# Nanobody variants against an HhH-GPD domain-containing protein

The target is an HhH-GPD domain-containing protein from a Candidatus Woesearchaeota archaeon.

Target sequence, possibly a single domain: MSLLNSIYDVLLRSFGSQGWWPILSRAGQRGFDSKGYHKGAYDCLDEDDLFEVCIGAILTQNTSWKNVERALAVLRDEGLLSIERIASASESDIGRAIRSAGYYNQKAKKLKAFARSVLDEYGSLSSLFSSKNAREFLLSIWGIGPETADSMLLYAGGWPVFVVDAYTKRICSRLGICSSKASYDELQSMFHSAIERRPSIYNEYHALLVRLAKSYCVKGVPDCKSCPLSDVCSFNRSKH

Starting nanobody, numbered sequentially rather than by an antibody scheme: EVQLVESGGGLVQAGGSLRLSCVASGIDIEDYPVAWYRQPPGNERDWVATISEFRKLYADSVKGRFTVSRDNAKNTLYLQMNSLEPEDTATYYCWDMLLDIWGQGTLVTVSS

The two are predicted to dock like this:
């Protein structure tokens, strides 16, 4: 069993299932909790649900999820929470609705660019996520980088692609299993090689790493004494 | 080696039904996304439906008429096609997204 598999098992036992990506439009419905987190209900998503996940991935750039929740609620209340409505709405109206997410002028442009590009090329998110060119297409859209594209592919499209973020890089570097200068692709390939390529595993693993990074393996001085990975971590071992 | 083999095609009258199969070997089809595509005569391949661990997705033209499913014990994917129309006439292909591997195809002809 690889170190990466052992880490997954430890984190899952320590934190439990995270149930990402939350879908606020489904909150309180069968299979979804009051904040839209889910276990076992993820496969009942329609086009508007897929769209909410995708724009959530754009909106969460450089802001808290709580701020994104407010933005999504306003978009829903104003009837803008669909790909067709965002594609046709003015950037000003979109920006006003998503103000709580910060960078709202840029994000309004990104949302509209995303929506129009998908409609023009594929006609729907279901068609996009069923194309072998989906990742290349998403990366070609202004404002969408690898982390955002892979979040859409994994959480909306159900693709078995691992999402790498700054938390992944910090944790893996401290664990001694990658360089602090490892590229996105190098880290992603490492997970793809070591971990069974299943969306359910990649979904939870990404979420568990984020939870670890926010609770213990923080950017400043980490709480290594309480960290569930303390026994296997090179960073912790080198301090003792 | 990884192989995908489609079967179940044939001639059917408009309004009829047909079930296509895609038998996989060399991979566990349960774990990987697999899509159905179709190629109408003289045209490019069009996406039909996709199944993965968490998703069943359908092209608008087949939504409500076609159902994708799988039998893990037989490592087999199915496409149940109901209310068939002459426009559904095509060679149907099974495609593994992860490995970018296609089957040989099975011909479906819908007569009016």
């Amino acid at each position: 069993m690889s170190l990466l598999n052992s880490i997954y098992d430890v984190l899952l036992r320590s934190f439990g299932s995270q149930g990402w990506w939350p879908i606020l439009s489904r909150a309180g419905q069968r299979g979804f909790d009051s904040k839209g987190y889910h276990k076992g209900a993820y496969d009942c998503l329609d086009e508007d649900d897929l769209f909410e996940v995708c724009i959530g991935a754009i909106l969460t750039q450089n802001t808290s999820w709580k701020n994104v929740e407010r933005a999504l609620a306003v978009l829903r209340d104003e009837g803008l929470l669909s790909i067709e409505r965002i594609a046709s709405a003015s950037e000003s109206d979109i920006g006003r609705a998503i103000r709580s997410a910060g960078y709202y002028n840029q994000k309004a442009k990104k949302l509209k660019a995303f929506a129009r590009s998908v409609l023009d090329e594929y006609g729907s998110l279901s068609s996009l996520f069923s194309s072998k060119n989906a990742r290349e297409f998403l990366l070609s859209i202004w404002g969408i980088g690898p982390e955002t594209a892979d979040s859409m592919l994994l959480y909306a499209g159900g693709w078995p692609v691992f999402v790498v973020d700054a938390y992944t890089k910090r944790i893996c570097s401290r664990l001694g299993i990658c360089s602090s200068k490892a590229s996105y692709d190098e880290l992603q390939s490492m997970f793809h090689s070591a971990i069974e390529r299943r969306p359910s595993i990649y979904n939870e693993y990404h979420a568990l790493l984020v939870r670890l990074a926010k609770s213990y393996c923080v950017k400043g001085v980490p709480d290594c004494k309480s960290c569930p990975l303390s026994d296997v971590c090179s960073f912790n071992r080198s301090k003792h | 080696e990884v192989q995908l083999v489609e079967s179940g095609g044939g001639l059917v009258q408009a309004g009829g039904s047909l079930r296509l199969s895609c038998v996989a070997s060399g991979i566990d089809i349960e774990d990987y996304p697999v899509a159905w595509y179709r190629q109408p005569p003289g045209n490019e391949r069009d996406w039909v439906a996709t199944i993965s661990e968490f998703r069943k997705l359908y092209a608008d033209s087949v939504k409500g008429r076609f159902t994708v499913s799988r039998d893990n014990a037989k490592n087999t994917l199915y496409l149940q096609m109901n209310s068939l129309e002459p426009e559904d006439t095509a060679t149907y292909y099974c495609w593994d997204m992860l490995l970018d591997i296609w089957g040989q195809g099975t011909l479906v002809t819908v007569s009016s």

All structures and outcomes here come from computation, with no affinity measured.

1. With valine in place of Thr50 and isoleucine in place of Glu53, both in CDR2, predicted affinity is far lower than for the starting nanobody, our template. In the template, Thr50 hydrogen-bonds to target Ser130. Glu53 forms a salt bridge with target Arg198, lies against Pro199 and Ser200, and hydrogen-bonds to both the backbone and side chain of that serine. Neither new side chain can make such polar bonds, but the variant has no reliable pose, and the loss cannot be assigned to either edit.

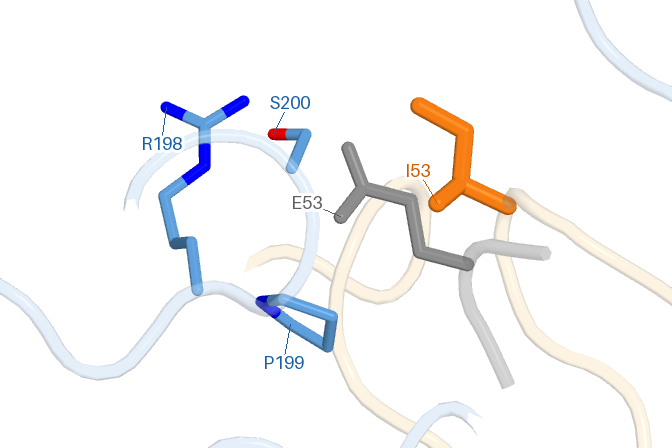
Isoleucine in place of Glu53 beside target Arg198, Pro199 and Ser200, with the old side chain gray, the new one orange and target residues blue. Only one of the repeated predictions is pictured each time, with dashes for its possible hydrogen bonds; the text counts only contacts that most of the models share.

2. Histidine in place of Glu53 makes the modelled interaction weaker. The complex is again too uncertain to show what the new residue touches. Histidine can form hydrogen bonds but lacks the negative charge that complements target Arg198, which may account for the drop.

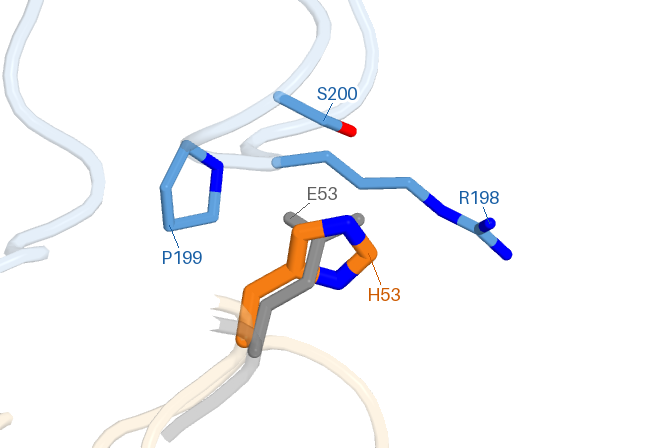
Histidine in place of Glu53, with target Arg198, Pro199 and Ser200.

3. Tryptophan in place of Tyr32 in CDR1, together with phenylalanine in place of Leu57 in CDR2, gives a much higher predicted affinity. Tyr32 only grazes target Arg197, whereas the larger indole rests against it. Leu57 contacts target Ser126, and the phenyl ring extends that contact to target Leu50 and Phe129, both hydrophobic helix residues. Fuller packing probably outweighs the loss of a hydrogen bond from binder Trp47 to target Ser130, though the share of each edit is unknown. This variant becomes the template.

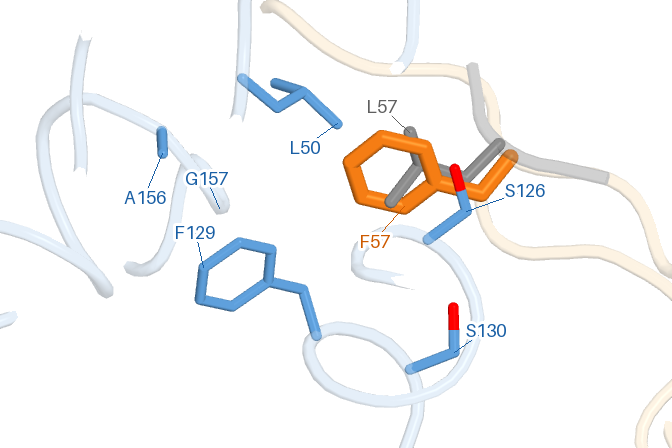
Phenylalanine in place of Leu57, among target residues including Leu50, Ser126 and Phe129.

4. Aspartate in place of Trp95, in CDR3, lowers predicted affinity. The tryptophan lies against target Lys132, and the aspartate forms a salt bridge with it instead. Binder Met97 also gains contact with target Ser131, and the backbone of binder Leu99 hydrogen-bonds to the lysine. These additions do not compensate, perhaps because covering the lysine's aliphatic stem with a broad ring is worth more than an ion pair that must compete with water. Trp95 stays.

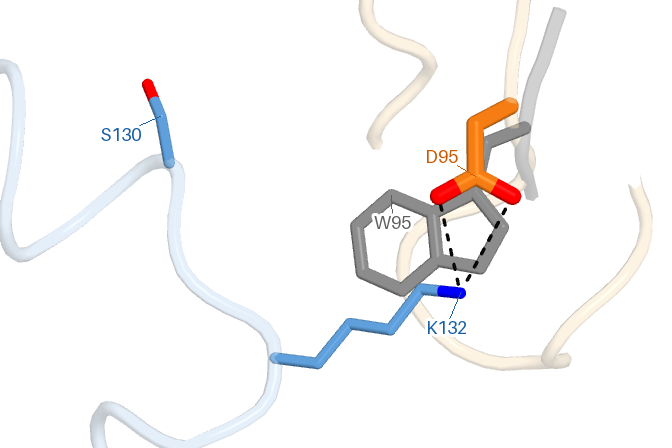
Aspartate in place of Trp95, with target Ser130 and Lys132.

5. Asparagine in place of Asp100, also in CDR3, leaves the modelled interaction about as strong as before. The salt bridge to target Lys132 gives way to simple packing by a neutral side chain of similar size. That charge pair therefore seems to contribute little on balance, and the template keeps Asp100.

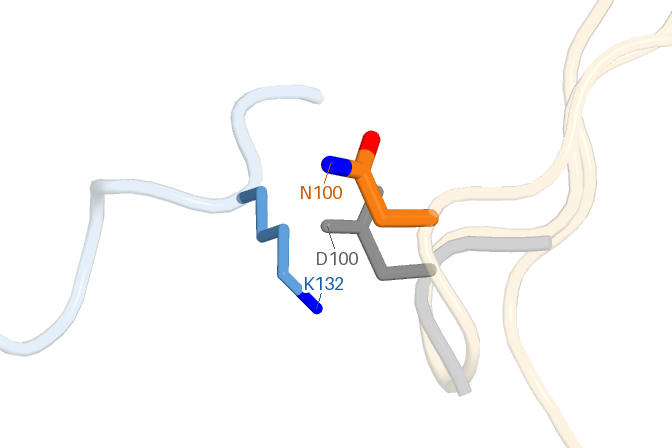
Asparagine in place of Asp100, next to target Lys132.

6. With aspartate in place of Glu53 in CDR2 and proline in place of Met97 in CDR3, the modelled interaction gets much weaker. No trustworthy pose emerges, so only the old contacts can guide an explanation. Aspartate keeps the charge but is one methylene shorter, and may fail to reach both Arg198 and Ser200 on the target. Proline removes the flexible side chain that covers target Ser130 and Trp159, and it also constrains the loop. Either edit, or both, could be responsible, and neither is kept.

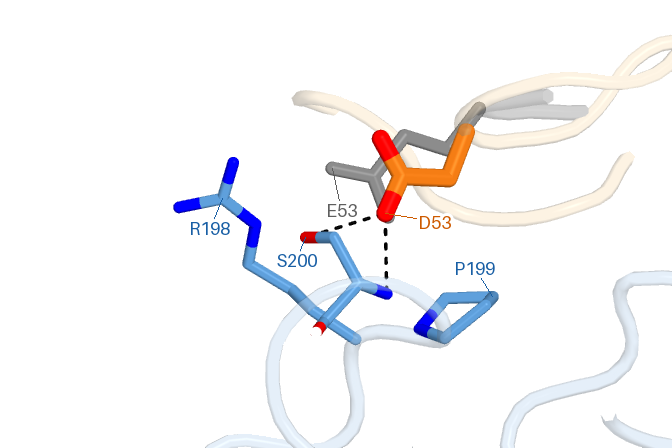
Aspartate in place of Glu53, with target Arg198, Pro199 and Ser200.

7. Tyrosine in place of Asp31, in CDR1, raises predicted affinity. The aspartate has mixed surroundings: it forms a salt bridge with target Arg198 but sits near the negative charge of target Glu196. Tyrosine still packs against the arginine and hydrogen-bonds to it, so the likely benefit is holding that partner without the repulsion. In CDR3, Met97 picks up contact with target Ser131, and Asp100 settles against target Lys132. Tyr31 joins the template.

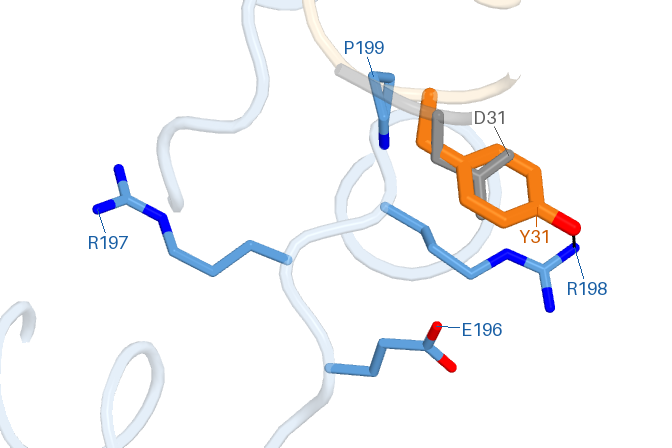
Tyrosine in place of Asp31, alongside target Glu196, Arg197, Arg198 and Pro199.

8. Threonine in place of Ser52 and tyrosine in place of Phe57, both in CDR2, weaken the modelled interaction sharply. Locally, little seems to change. Threonine, like serine, only brushes target Gly157 and Gly158. Tyrosine keeps the ring's contacts with target Leu50, Ser126 and Phe129, while exchanging packing against Gly157 for a hydrogen bond to the Ala156 backbone. However, binder Glu53 loses its salt bridge to target Arg198. The added methyl or hydroxyl may shift the loop enough to break it, but this pair of edits cannot tell us which. The template is unchanged.

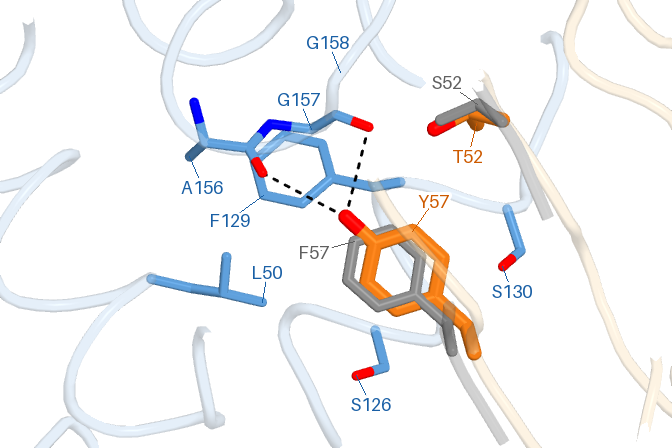
Threonine in place of Ser52 and tyrosine in place of Phe57, with target residues including Leu50, Phe129, Ala156 and Gly157.

9. With proline in place of Glu30, in CDR1, the modelled interaction gets stronger. Neither residue makes a lasting contact with the target, so the effect is presumably indirect. Binder Pro33 gains packing against target Trp159 and binder Glu53 against target Arg198, while binder Tyr31 gives up its hydrogen bond to that arginine. Proline may hold CDR1 in a favorable shape, or removing a negative charge may help. Pro30 is carried forward in the template.

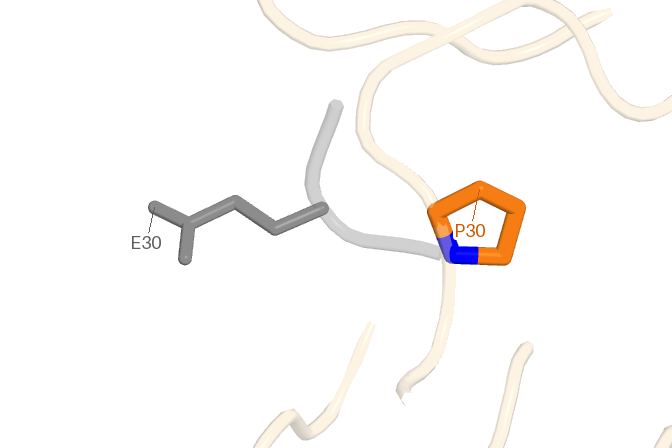
Proline in place of Glu30, with the old binder laid onto the new pose and no target residue near enough to draw.

10. Arginine in place of Ser52 results in lower predicted affinity. Where the serine hardly meets the target, arginine hydrogen-bonds to the backbones of target Phe129 and Gly157 and presses against Gly158 and Trp159. The cost appears in CDR1: Trp32 loses its packing against target Pro160 and Arg197, and Pro33 loses its own against target Trp159. The long side chain seems to make room for itself at its neighbors' expense, and Ser52 is retained.

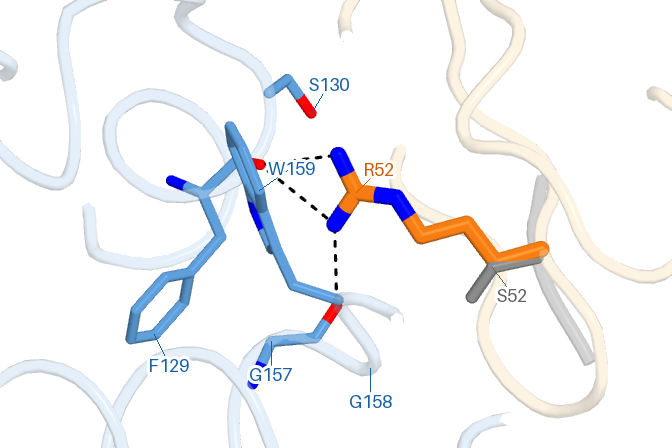
Arginine in place of Ser52, with target Phe129, Ser130, Gly157, Gly158 and Trp159.

11. Alanine in place of Thr50 weakens the modelled interaction. Without a hydroxyl, this CDR2 residue cannot hydrogen-bond to target Ser130 and scarcely reaches it. Binder Met97 and Asp100 also lose their packing against target Ser131 and Lys132, respectively. The threonine, which stays in the template, probably helps seat this whole stretch of the target against the nanobody.

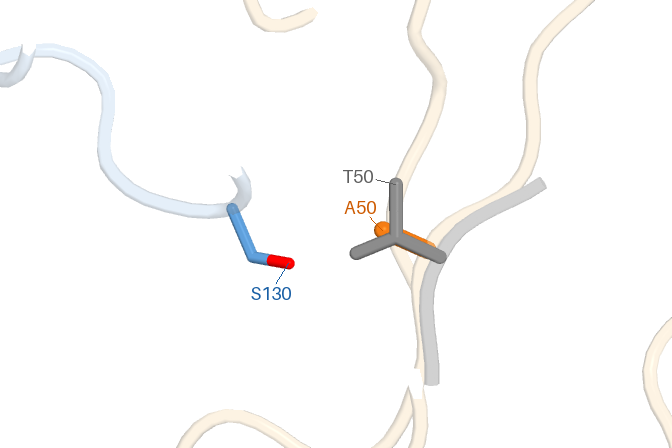
Alanine in place of Thr50, opposite target Ser130.

12. With histidine in place of Pro33, in CDR1, predicted affinity falls. Both residues lie against target Trp159, but in the variant binder Trp32 no longer packs against target Pro160 or Arg197, nor binder Asp100 against target Lys132. The compact, rigid proline may matter mainly for how it positions the adjacent tryptophan, and it is kept.

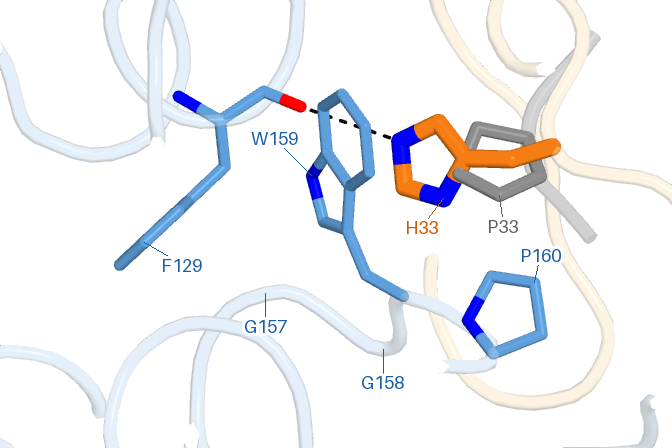
Histidine in place of Pro33, near target residues including Gly158, Trp159 and Pro160.

13. Tyrosine in place of Phe54, in CDR2, makes no appreciable difference to predicted affinity. Either ring sits against target Tyr42, Pro199 and Ser200. The added hydroxyl appears to be tolerated without finding a hydrogen-bond partner on the target, and the template retains phenylalanine.

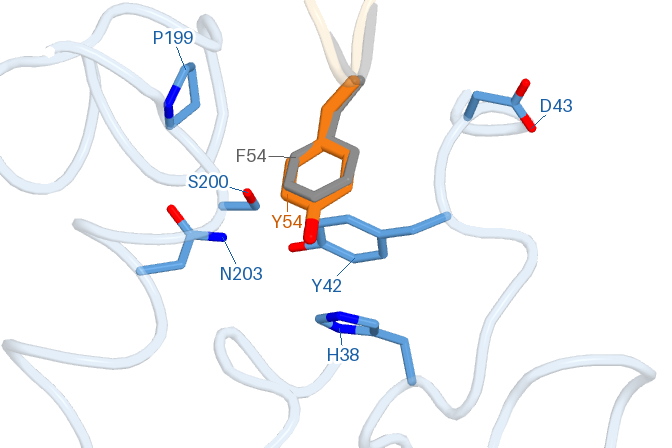
Tyrosine in place of Phe54, with target residues including Tyr42, Pro199 and Ser200.

14. Methionine in place of Pro33 in CDR1, combined with alanine in place of Leu98 in CDR3, gives a weaker modelled interaction. Methionine preserves the contact with target Trp159, while alanine gives up the leucine's marginal touch on target Pro160 and Arg197. Packing is also lost between binder Trp32 and target Pro160, and between binder Met97 and target Ser131. The disturbance of Trp32 echoes variant 12 and suggests a role for the proline, although the alanine could contribute too. Neither edit is adopted.

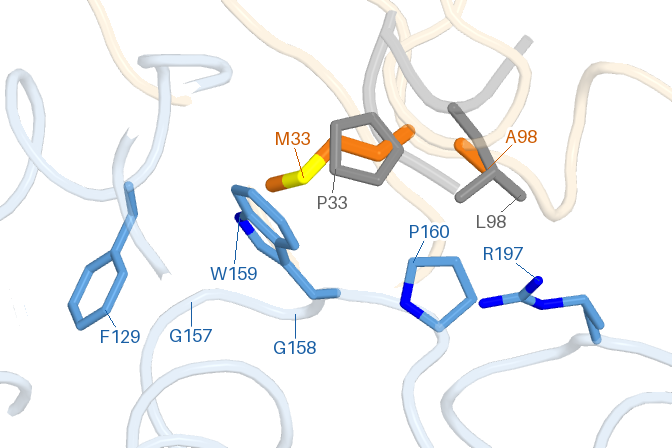
Methionine in place of Pro33 and alanine in place of Leu98, with target residues including Trp159, Pro160 and Arg197.

15. Tyrosine in place of Ser52 leaves predicted affinity far below the template's. In contrast to the serine's glancing contact, the ring lies along target Gly157, Gly158 and Trp159, with hydrogen bonds to Trp159 and the Phe129 backbone. Around it, binder Pro33 shifts from target Trp159 to Pro160, binder Trp32 loses Pro160, and binder Glu53 stops packing against target Arg198. As with arginine, a bulky residue here gains contacts of its own while apparently displacing more valuable ones.

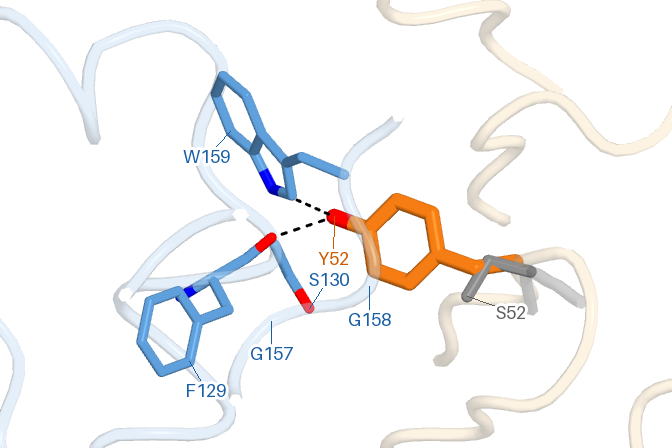
Tyrosine in place of Ser52, with target Phe129, Ser130, Gly157, Gly158 and Trp159.

The best design overall is variant 9, which differs from the start by Pro30, Tyr31, Trp32 and Phe57. Its predicted affinity is far higher than that of the starting nanobody, and its interface is modelled with confidence.

Final sequence: EVQLVESGGGLVQAGGSLRLSCVASGIDIPYWPVAWYRQPPGNERDWVATISEFRKFYADSVKGRFTVSRDNAKNTLYLQMNSLEPEDTATYYCWDMLLDIWGQGTLVTVSS

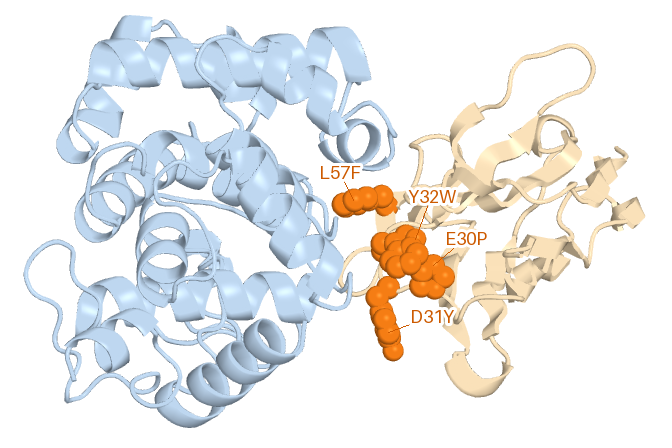
The whole final complex, with the target pale blue, the binder pale orange and the side chains that differ from the start as orange spheres.

Against this target, the predictions favor aromatic packing around a few well-placed polar groups. In CDR1, that means Tyr31 against target Arg198, with no negative charge facing Glu196, and Trp32 against target Pro160 and Arg197. Prolines at binder positions 30 and 33 probably support that arrangement. In CDR2, Phe57 covers target Leu50, Ser126 and Phe129, although its benefit is seen only together with Trp32, and position 54 accepts phenylalanine or tyrosine. In CDR3, tryptophan is preferred to aspartate at position 95, beside target Lys132, while position 100 takes aspartate or asparagine.

The favored polar anchors are binder Glu53, joining target Arg198 and Ser200, and the hydroxyl of binder Thr50 at target Ser130. Binder Arg55 hydrogen-bonds to the target backbone at Tyr42, Tyr155 and Ala156, and binder Trp47 and Met97 pack around target Ser130, but none of these three is tested alone.

The predictions argue against giving up Glu53, Thr50 or Pro33, and against bulk at binder position 52, where serine fares best of the residues tried. Added contacts tend not to raise predicted affinity here when they come at the expense of those made by Trp32 or Glu53.